# A helical minibinder against a GFA family protein

The surface that the binder covers on its target, a GFA family protein from Pseudomonadota, consists of several β-strands and the loops beside them. The binder is a 90-residue minibinder that meets this surface mainly through two helices.

Target sequence: MIILGGCLCGRVRYRVDGSLGPLVYCHCVQCRKAQGVGFAANVPVPMHNFEIVTGTEFVKGYCASPDKTRYFCANCGAPLYSHVTGAANIRLRVGSVDGAPTLTPSAHIFMSSKAPWIMIADDLPQYPQREPGRN

Starting binder sequence: NFVDYSGLSKKERAEVENLVLAIMQGVHRAVMNGMSRKDIYDRIIKILEAIVKHVKNKKQRKAMKKFLEKFKNDKGFMEDFIKEAQKVPQ

This is the structural model for those sequences.
């Protein structure tokens, strides 16, 4: 199964080989600022299953901390994914996914910094920090 | 239909339909953001080539290869596809 996605302007297009992993809602302050919204919605994707197909020259990274880079389109600013140095997975921002693939919501994390104007109506597990068992 | 779904199972067809939708969504955004028609065409070709290269199911690969060849070789087909992509909600 192949999943496609990309940025807002269409210059960056990627593919994912296989299904998307469990969807996590991260409420940490860096995610809030990077997304311009109350949280980041992301899934793990093994790096060997992820490829930028077109527009690699528009993919830019920002390091807010020494080991984590947040990638976005340099032309339109759309967030795409993040990667922790040495990790086997990237964290894909699901808002950049195209088509209608199935996503499995799994948890809210970093709830200790949740924005008070975000209302959660689901019954997913909520963790003050990282979810158990993250790879 | 832009893709010939002959011989695909329900599941195989649904997966290909989702890929076509994803391509159309990207095309619509590119048009709305002022990308030139040449750049849109070149990027669709690269995306279709990547799909053909990486899809493992033989029937799906055959269907996508046929679609890629029509897209390259039939200007009317290509223009119709880009036109229809712009009708997909963004």
């Amino acid at each position: 199964m192949i999943i496609l996605g990309g940025c807002l302007c269409g210059r960056v297009r990627y593919r994912v080989d296989g299904s998307l992993g469990p969807l996590v809602y991260c409420h940490c302050v860096q995610c809030r600022k990077a997304q311009g919204v109350g949280f980041a919605a992301n899934v793990p994707v093994p790096m060997h299953n992820f490829e930028i197909v077109t527009g690699t020259e528009f993919v830019k990274g920002y390091c807010a901390s020494p080991d984590k880079t947040r990638y976005f389109c340099a032309n339109c600013g759309a967030p795409l994914y993040s990667h922790v140095t040495g990790a086997a997975n990237i964290r894909l921002r699901v808002g950049s996914v195209d088509g209608a693939p199935t996503l499995t919501p799994s948890a809210h994390i970093f709830m200790s910094s949740k924005a008070p104007w975000i209302m959660i109506a689901d019954d997913l597990p909520q963790y003050p920090q990282r979810e158990p068992g993250r790879n | 239909n832009f893709v010939d779904y002959s011989g695909l199972s329900k599941k195989e067809r649904a997966e290909v339909e989702n890929l076509v939708l994803a391509i159309m969504q990207g095309v619509h955004r590119a048009v709305m953001n002022g990308m030139s028609r040449k750049d849109i065409y070149d990027r669709i070709i690269k995306i279709l080539e990547a799909i053909v290269k990486h899809v493992k199911n033989k029937k799906q690969r055959k269907a996508m290869k046929k679609f890629l060849e029509k897209f390259k070789n039939d200007k009317g087909f290509m223009e119709d596809f880009i036109k229809e992509a712009q009708k997909v909600p963004q």

The target's strands present hydrophobic Ile2, Leu4 and Val53 alongside Arg13, Arg15 and Thr54, while its loops contribute Cys7 to Arg11 and Asp98 to Pro101. Binder helix 1 contacts both loops and reaches Ile2 and Leu4, whereas helix 2 lies chiefly over the strands.

All structures and changes in binding described here are computed, not measured. Each mutant is compared with the parent sequence, meaning the best design up to that point.

## Around target Arg13 and the cysteine loop

Arg43→Phe replaces a helix 2 residue that lies against target Arg11 and Thr54 and hydrogen-bonds to the Arg11 backbone. Relative to the parent sequence, it is predicted to make a better binder, and it is carried forward. Phe43 rests on target Arg13 instead, while binder Gln25 loses its packing against target Asp98. Removing a positive charge from between target arginines probably outweighs the lost hydrogen bond.

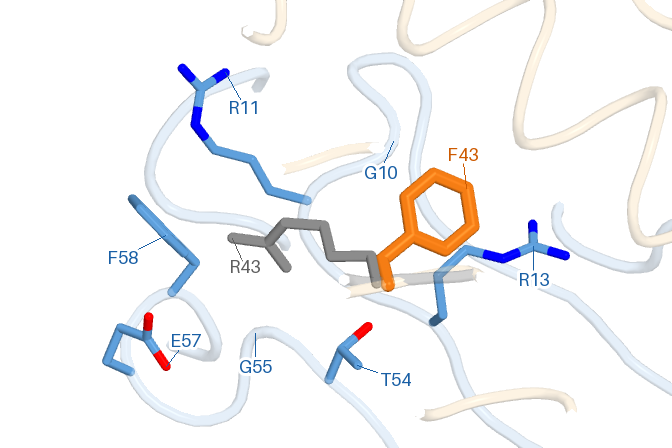
Arg43→Phe, with the old side chain in gray, the new one in orange and target residues, including Arg11, Arg13 and Thr54, in blue. The close-ups each come from a single predicted structure, whose polar contacts are dashed; only those that persist from model to model count as bonds in the text.

Ile47→Glu puts an acid one turn further along, where isoleucine touches target Leu4, Arg13 and Val53. When introduced into this binder, it improves predicted binding and joins the parent sequence. Glu47 still meets Leu4 and Arg13 and now forms a salt bridge with the arginine, the likely source of the gain.

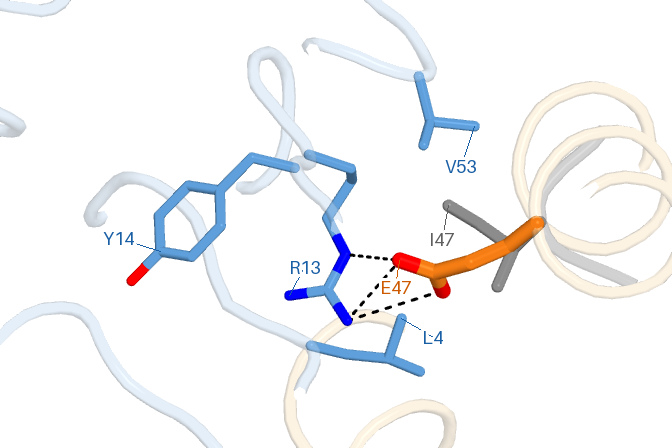
Ile47→Glu with target Leu4, Arg13, Tyr14 and Val53.

Asn33→Trp alters a helix 1 residue that contacts target Cys9 and, in the current parent, hydrogen-bonds to the backbone of target Leu8. This mutant is modelled as binding far more loosely and is discarded. The tryptophan touches Cys9 but lacks the hydrogen bond, and binder Phe43 parts from target Thr54. The loop seems to suit a small polar partner better than a bulky ring.

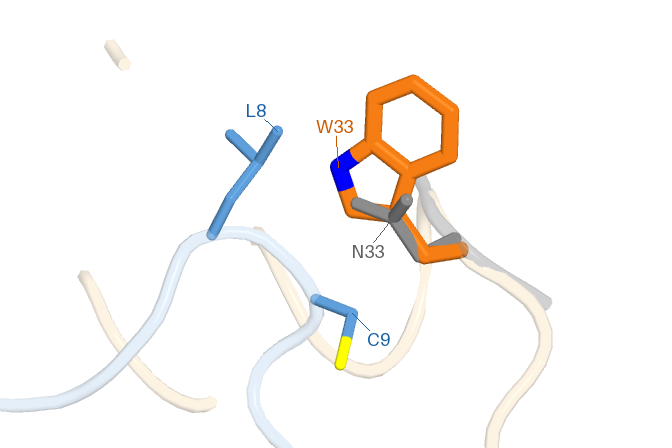
Asn33→Trp beside target Leu8 and Cys9.

Glu47→Gln neutralizes the side chain that touches target Leu4 and pairs with Arg13. Compared with the parent sequence, it is predicted to reduce affinity sharply, so Glu47 stays. Glutamine hydrogen-bonds to Arg13 but loses the salt bridge and the packing. Because the two side chains are nearly the same shape, the result points to the negative charge as the valuable feature.

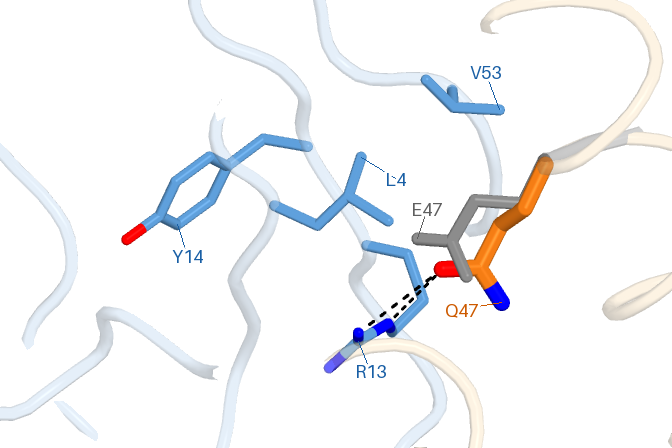
Glu47→Gln with target Leu4, Arg13, Tyr14 and Val53.

## Across the target's strands

Ile51→Tyr enlarges a helix 2 residue that only grazes target Ile2 and Leu4. Relative to the parent sequence, it yields a much poorer predicted binder and is dropped. Tyr51 sits against Ile2, and binder Asn18 and Lys46 gain interactions with target Pro101 and Thr54, respectively. However, binder Leu19 leaves Ile2, Ile23 leaves Leu4, and the Ala22 backbone loses its hydrogen bond to target Arg13. The ring may wedge helix 1 away from the strands.

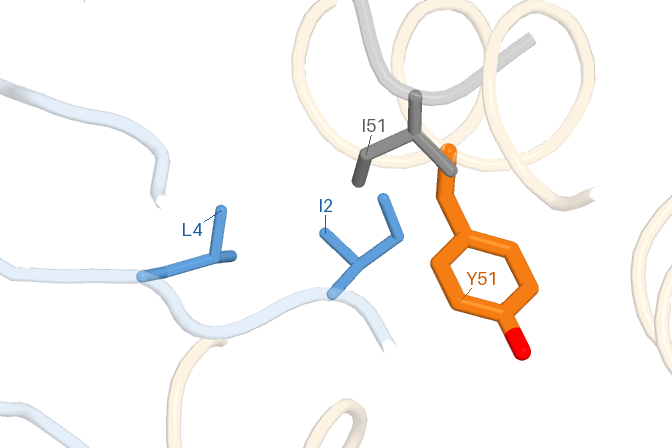
Ile51→Tyr beside target Ile2 and Leu4.

Ile23→Leu moves a methyl branch in a helix 1 side chain that rests on target Leu4. In this binder, the replacement severely impairs computed binding and is not kept. Leu23 only brushes target Leu4 and Arg13. The bond from binder Ala22 to Arg13 disappears, as does the packing of binder Lys46 on target Thr54 and of Glu47 on Arg13. The fit apparently depends on isoleucine's shape, since hydrophobicity hardly changes.

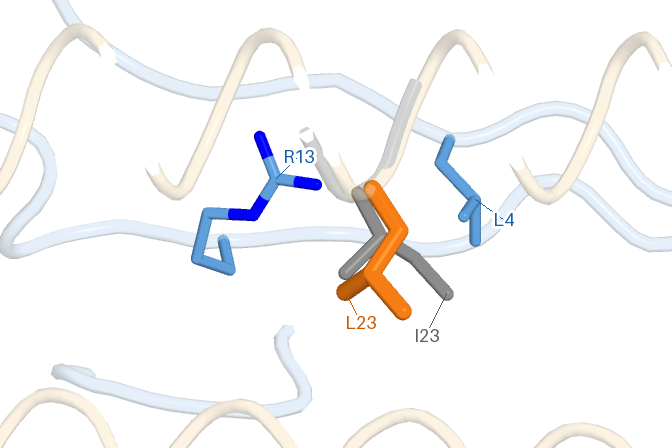
Ile23→Leu with target Leu4 and Arg13.

His54→Lys exchanges a helix 2 residue that both leans on target Arg15 and hydrogen-bonds to it. The mutant is expected to bind far more weakly, and histidine is retained. No reliable bound arrangement emerges, so new contacts cannot explain the result. Repulsion between lysine and Arg15 is one possibility.

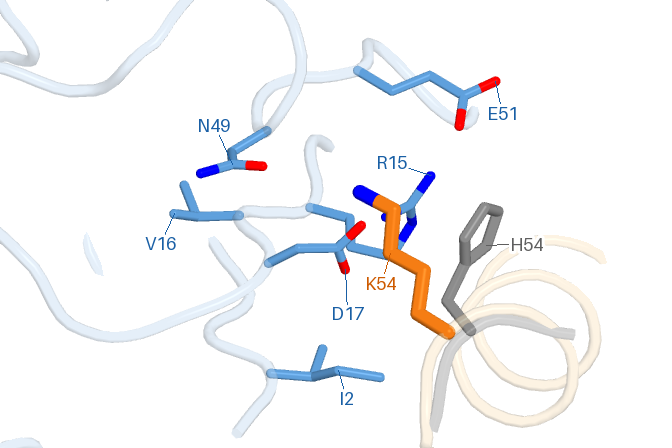
His54→Lys laid onto the earlier design's pose, with target residues including Arg15, Asp17 and Glu51.

Phe43→Met substitutes a flexible chain for the ring that now touches target Arg13 and Thr54. Compared with the parent sequence, it is predicted to enhance affinity, and it is adopted. Met43 keeps only the Arg13 contact, and binder Met35 loses touch with target Gly10. The contacts do not explain the gain, although methionine, also uncharged, may fit more easily against the arginine.

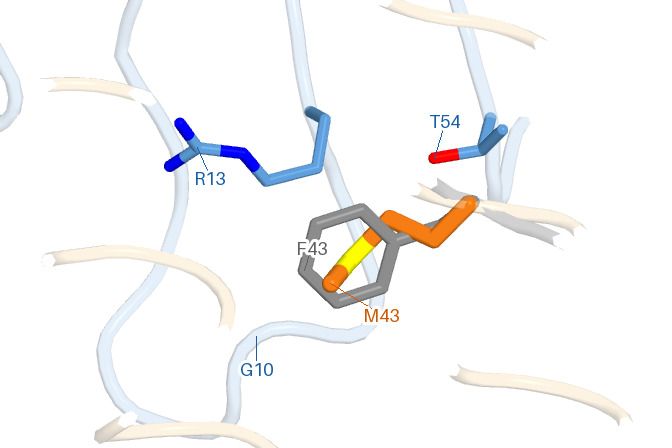
Phe43→Met with target Gly10, Arg13 and Thr54.

Ile51→Val shortens a side chain that, in this parent, rests on target Ile2. The result is a roughly equivalent predicted binder, and Ile51 remains. Valine reaches both Ile2 and Leu4 of the target. Taken with the tyrosine mutant, this suggests room for a compact aliphatic group but not a large ring.

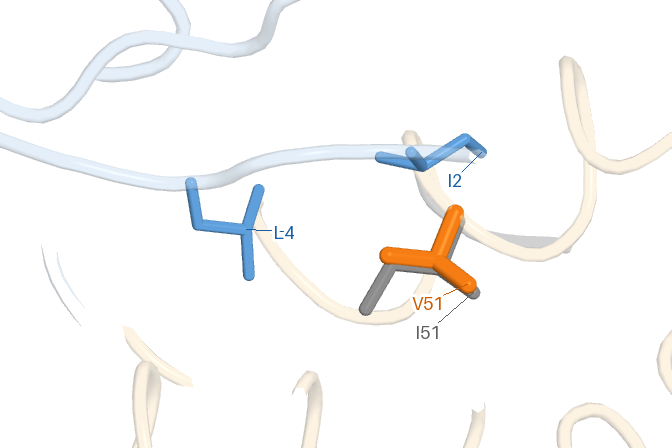
Ile51→Val beside target Ile2 and Leu4.

Ala50→Trp adds bulk to helix 2 where a methyl group meets target Val53. When introduced, it greatly impairs modelled binding and is rejected. Trp50 lies against target Ile2, Arg15 and Asp17, and binder Val55 gains contact with Ile2. Meanwhile, binder His54 loses its hold on Arg15, and Ile23 separates from target Leu4. The indole seems to displace interactions worth more than those it adds.

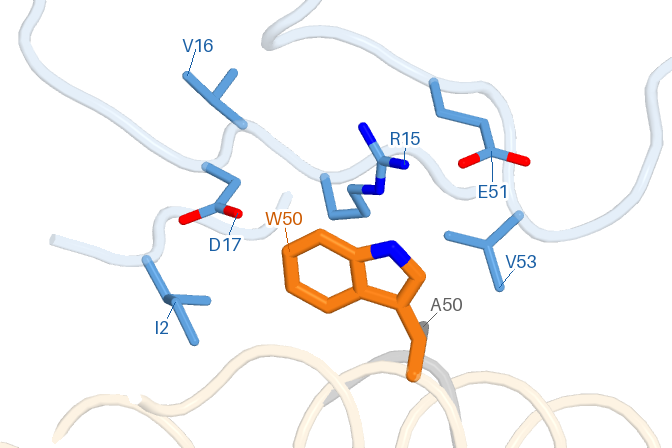
Ala50→Trp with target residues including Ile2, Arg15, Asp17 and Val53.

## The target's Asp98 loop and neighbouring Arg13

Gly26→Asp gives a side chain to a helix 1 position in faint contact with target Gly10, Arg13 and Asp98. This mutant is predicted to bind much more loosely, so glycine stays. Its placement on the target is too uncertain to assign contacts. Aspartate may lack room here, or be repelled by Asp98.

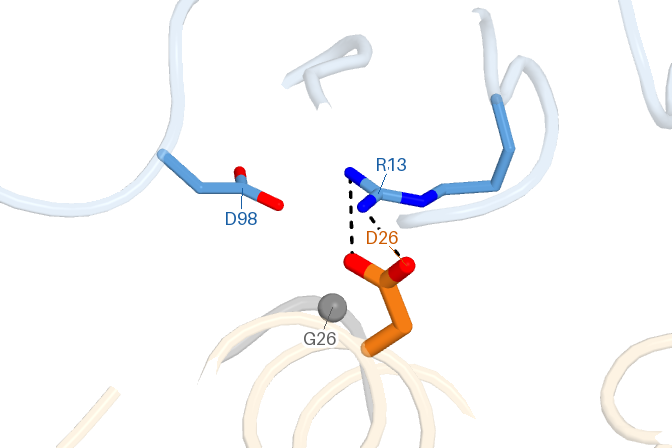
Gly26→Asp with target Arg13 and Asp98.

Gln25→Ala truncates a helix 1 residue that lies against target Asp98 and hydrogen-bonds to the backbone of target Gly99. Compared with the parent sequence, it is predicted to reduce affinity and is set aside. Alanine still touches Asp98 but cannot make that bond, and binder Asn18 loses its contacts with target Gly99 and Ala100. Glutamine probably helps to hold the whole loop against the helix.

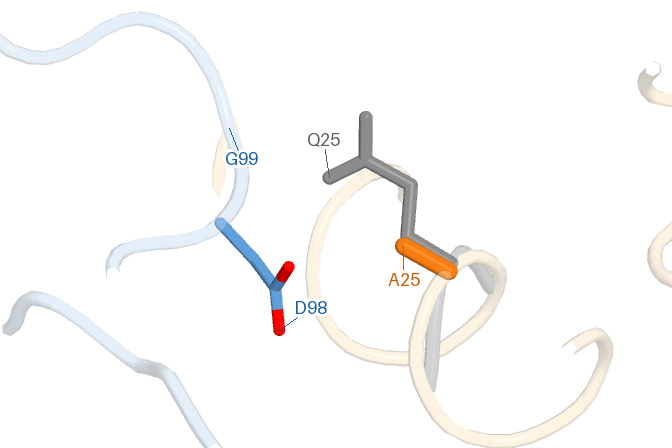
Gln25→Ala beside target Asp98 and Gly99.

Glu47→Tyr puts an aromatic ring in place of the salt-bridge partner of target Arg13. Relative to the parent sequence, it makes a poorer binder in the prediction and is not adopted. Tyr47 touches target Leu4, Arg13, Tyr14 and Val53, and hydrogen-bonds to Arg13 and to the target backbone at Gly5 and Tyr14. The salt bridge and binder Ala22's bond to Arg13 are lost. The added contacts may explain why tyrosine costs less than glutamine, but they apparently cannot replace the charge.

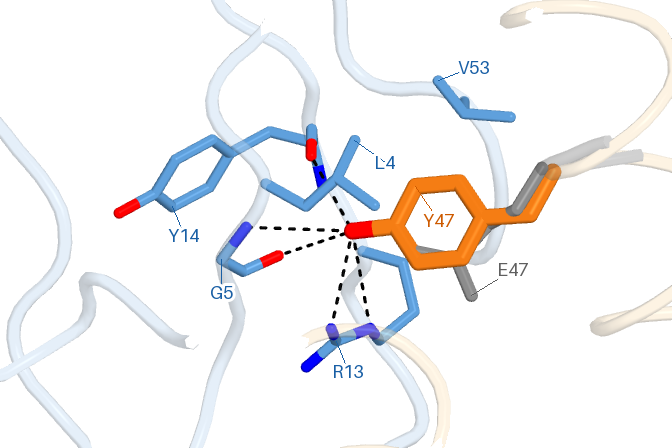
Glu47→Tyr with target Leu4, Gly5, Arg13, Tyr14 and Val53.

## The margins of the interface

Asn18→Lys lengthens a helix 1 residue that meets target Gly99 and Ala100 and hydrogen-bonds to the Ala100 backbone. In this binder, it impairs predicted binding, and asparagine is kept. Lysine merely skims target Gly99, Ala100 and Thr102, without the hydrogen bond. The short amide seems better matched to the loop's backbone.

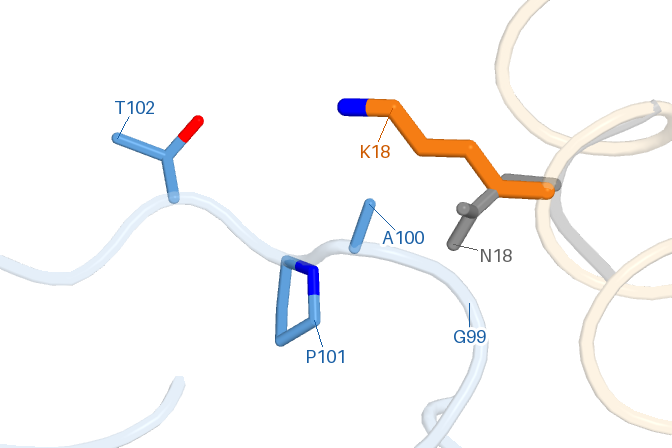
Asn18→Lys with target Gly99, Ala100, Pro101 and Thr102.

Ala30→Leu extends a helix 1 side chain that scarcely reaches target Cys9 and Gly10. The mutant is expected to bind about as tightly as the parent sequence, which keeps Ala30. Leucine settles against Gly10, but such a small surface presumably offers little to gain.

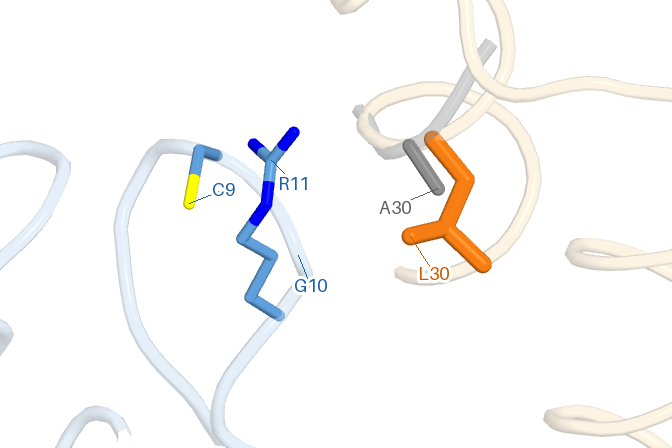
Ala30→Leu beside target Cys9, Gly10 and Arg11.

Ala50→Tyr places a phenol where alanine touches target Val53. Compared with the parent sequence, it is predicted to lower affinity and is discarded. Tyr50 contacts target Ile2 and Arg15 and hydrogen-bonds to the arginine, while binder His54 loses both its bond and its packing there. Like tryptophan, tyrosine appears to compete with His54 for the same partner.

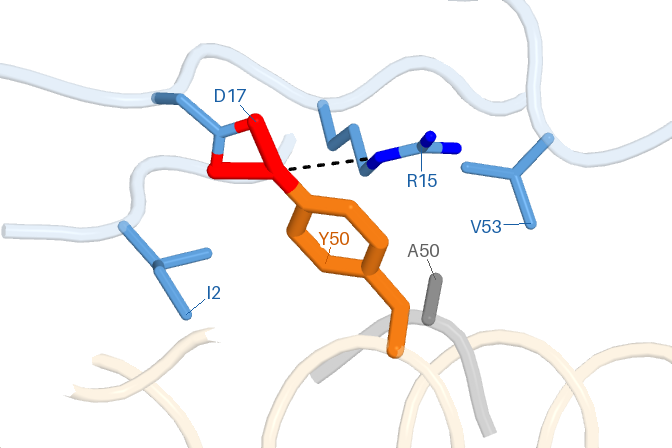
Ala50→Tyr with target Ile2, Arg15, Asp17 and Val53.

Gln25→His offers a different polar group where glutamine touches target Asp98 and bonds to the Gly99 backbone. Relative to the parent sequence, it gives a poorer computed binder, so Gln25 remains. Histidine, like alanine, keeps the Asp98 contact without the backbone bond, which suggests that glutamine's reach and geometry matter more than polarity alone.

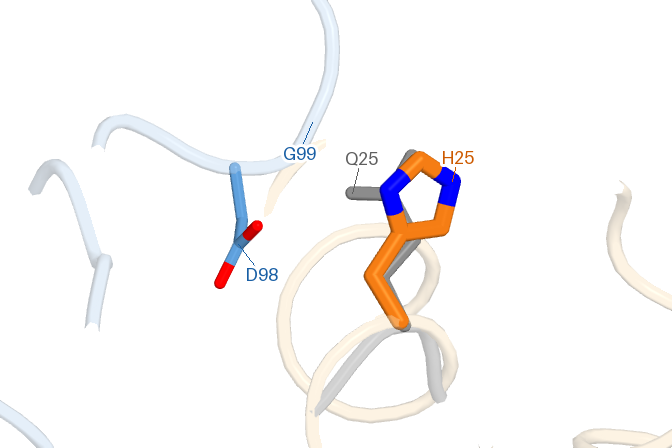
Gln25→His beside target Asp98 and Gly99.

## The interface as a whole

The best design carries Arg43→Met/Ile47→Glu, with position 43 reached by way of phenylalanine. It is predicted to bind far better than the starting design, and its interface is modelled with confidence.

Final binder sequence: NFVDYSGLSKKERAEVENLVLAIMQGVHRAVMNGMSRKDIYDMIIKELEAIVKHVKNKKQRKAMKKFLEKFKNDKGFMEDFIKEAQKVPQ

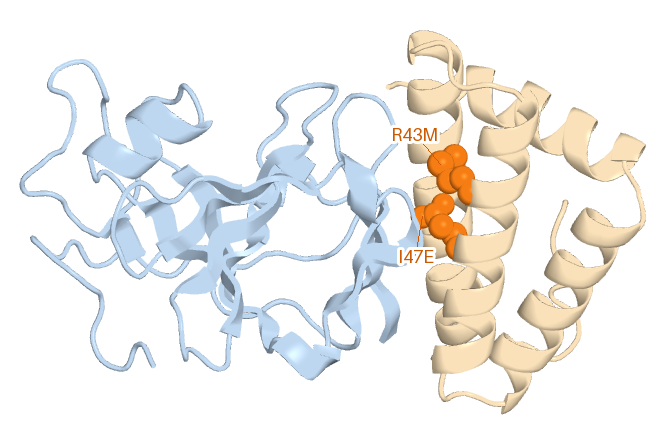
The final complex, with the target in pale blue, the binder in pale orange and the side chains that differ from the start as orange spheres.

The predictions favor a helix 2 that complements the target's arginines. Target Arg13 is best served by glutamate at binder position 47 and an uncharged, hydrophobic residue at 43, where methionine is the best of those tried. Target Arg15 favors histidine over lysine at 54, with a small alanine at 50 leaving that pairing undisturbed.

On helix 1, they favor isoleucine at 23 against target Leu4, glycine over aspartate at 26, and the amides Asn18, Gln25 and Asn33, which can hydrogen-bond to the backbone of the target's loops. Valine at 51 and leucine at 30 are tolerated without clear benefit. The features to avoid are positive charge beside the target's arginines at 43 and 54, large rings at 33, 50 and 51, and new contacts that come at the cost of the Arg13 salt bridge or the hydrogen bonds to target Gly99 and Ala100.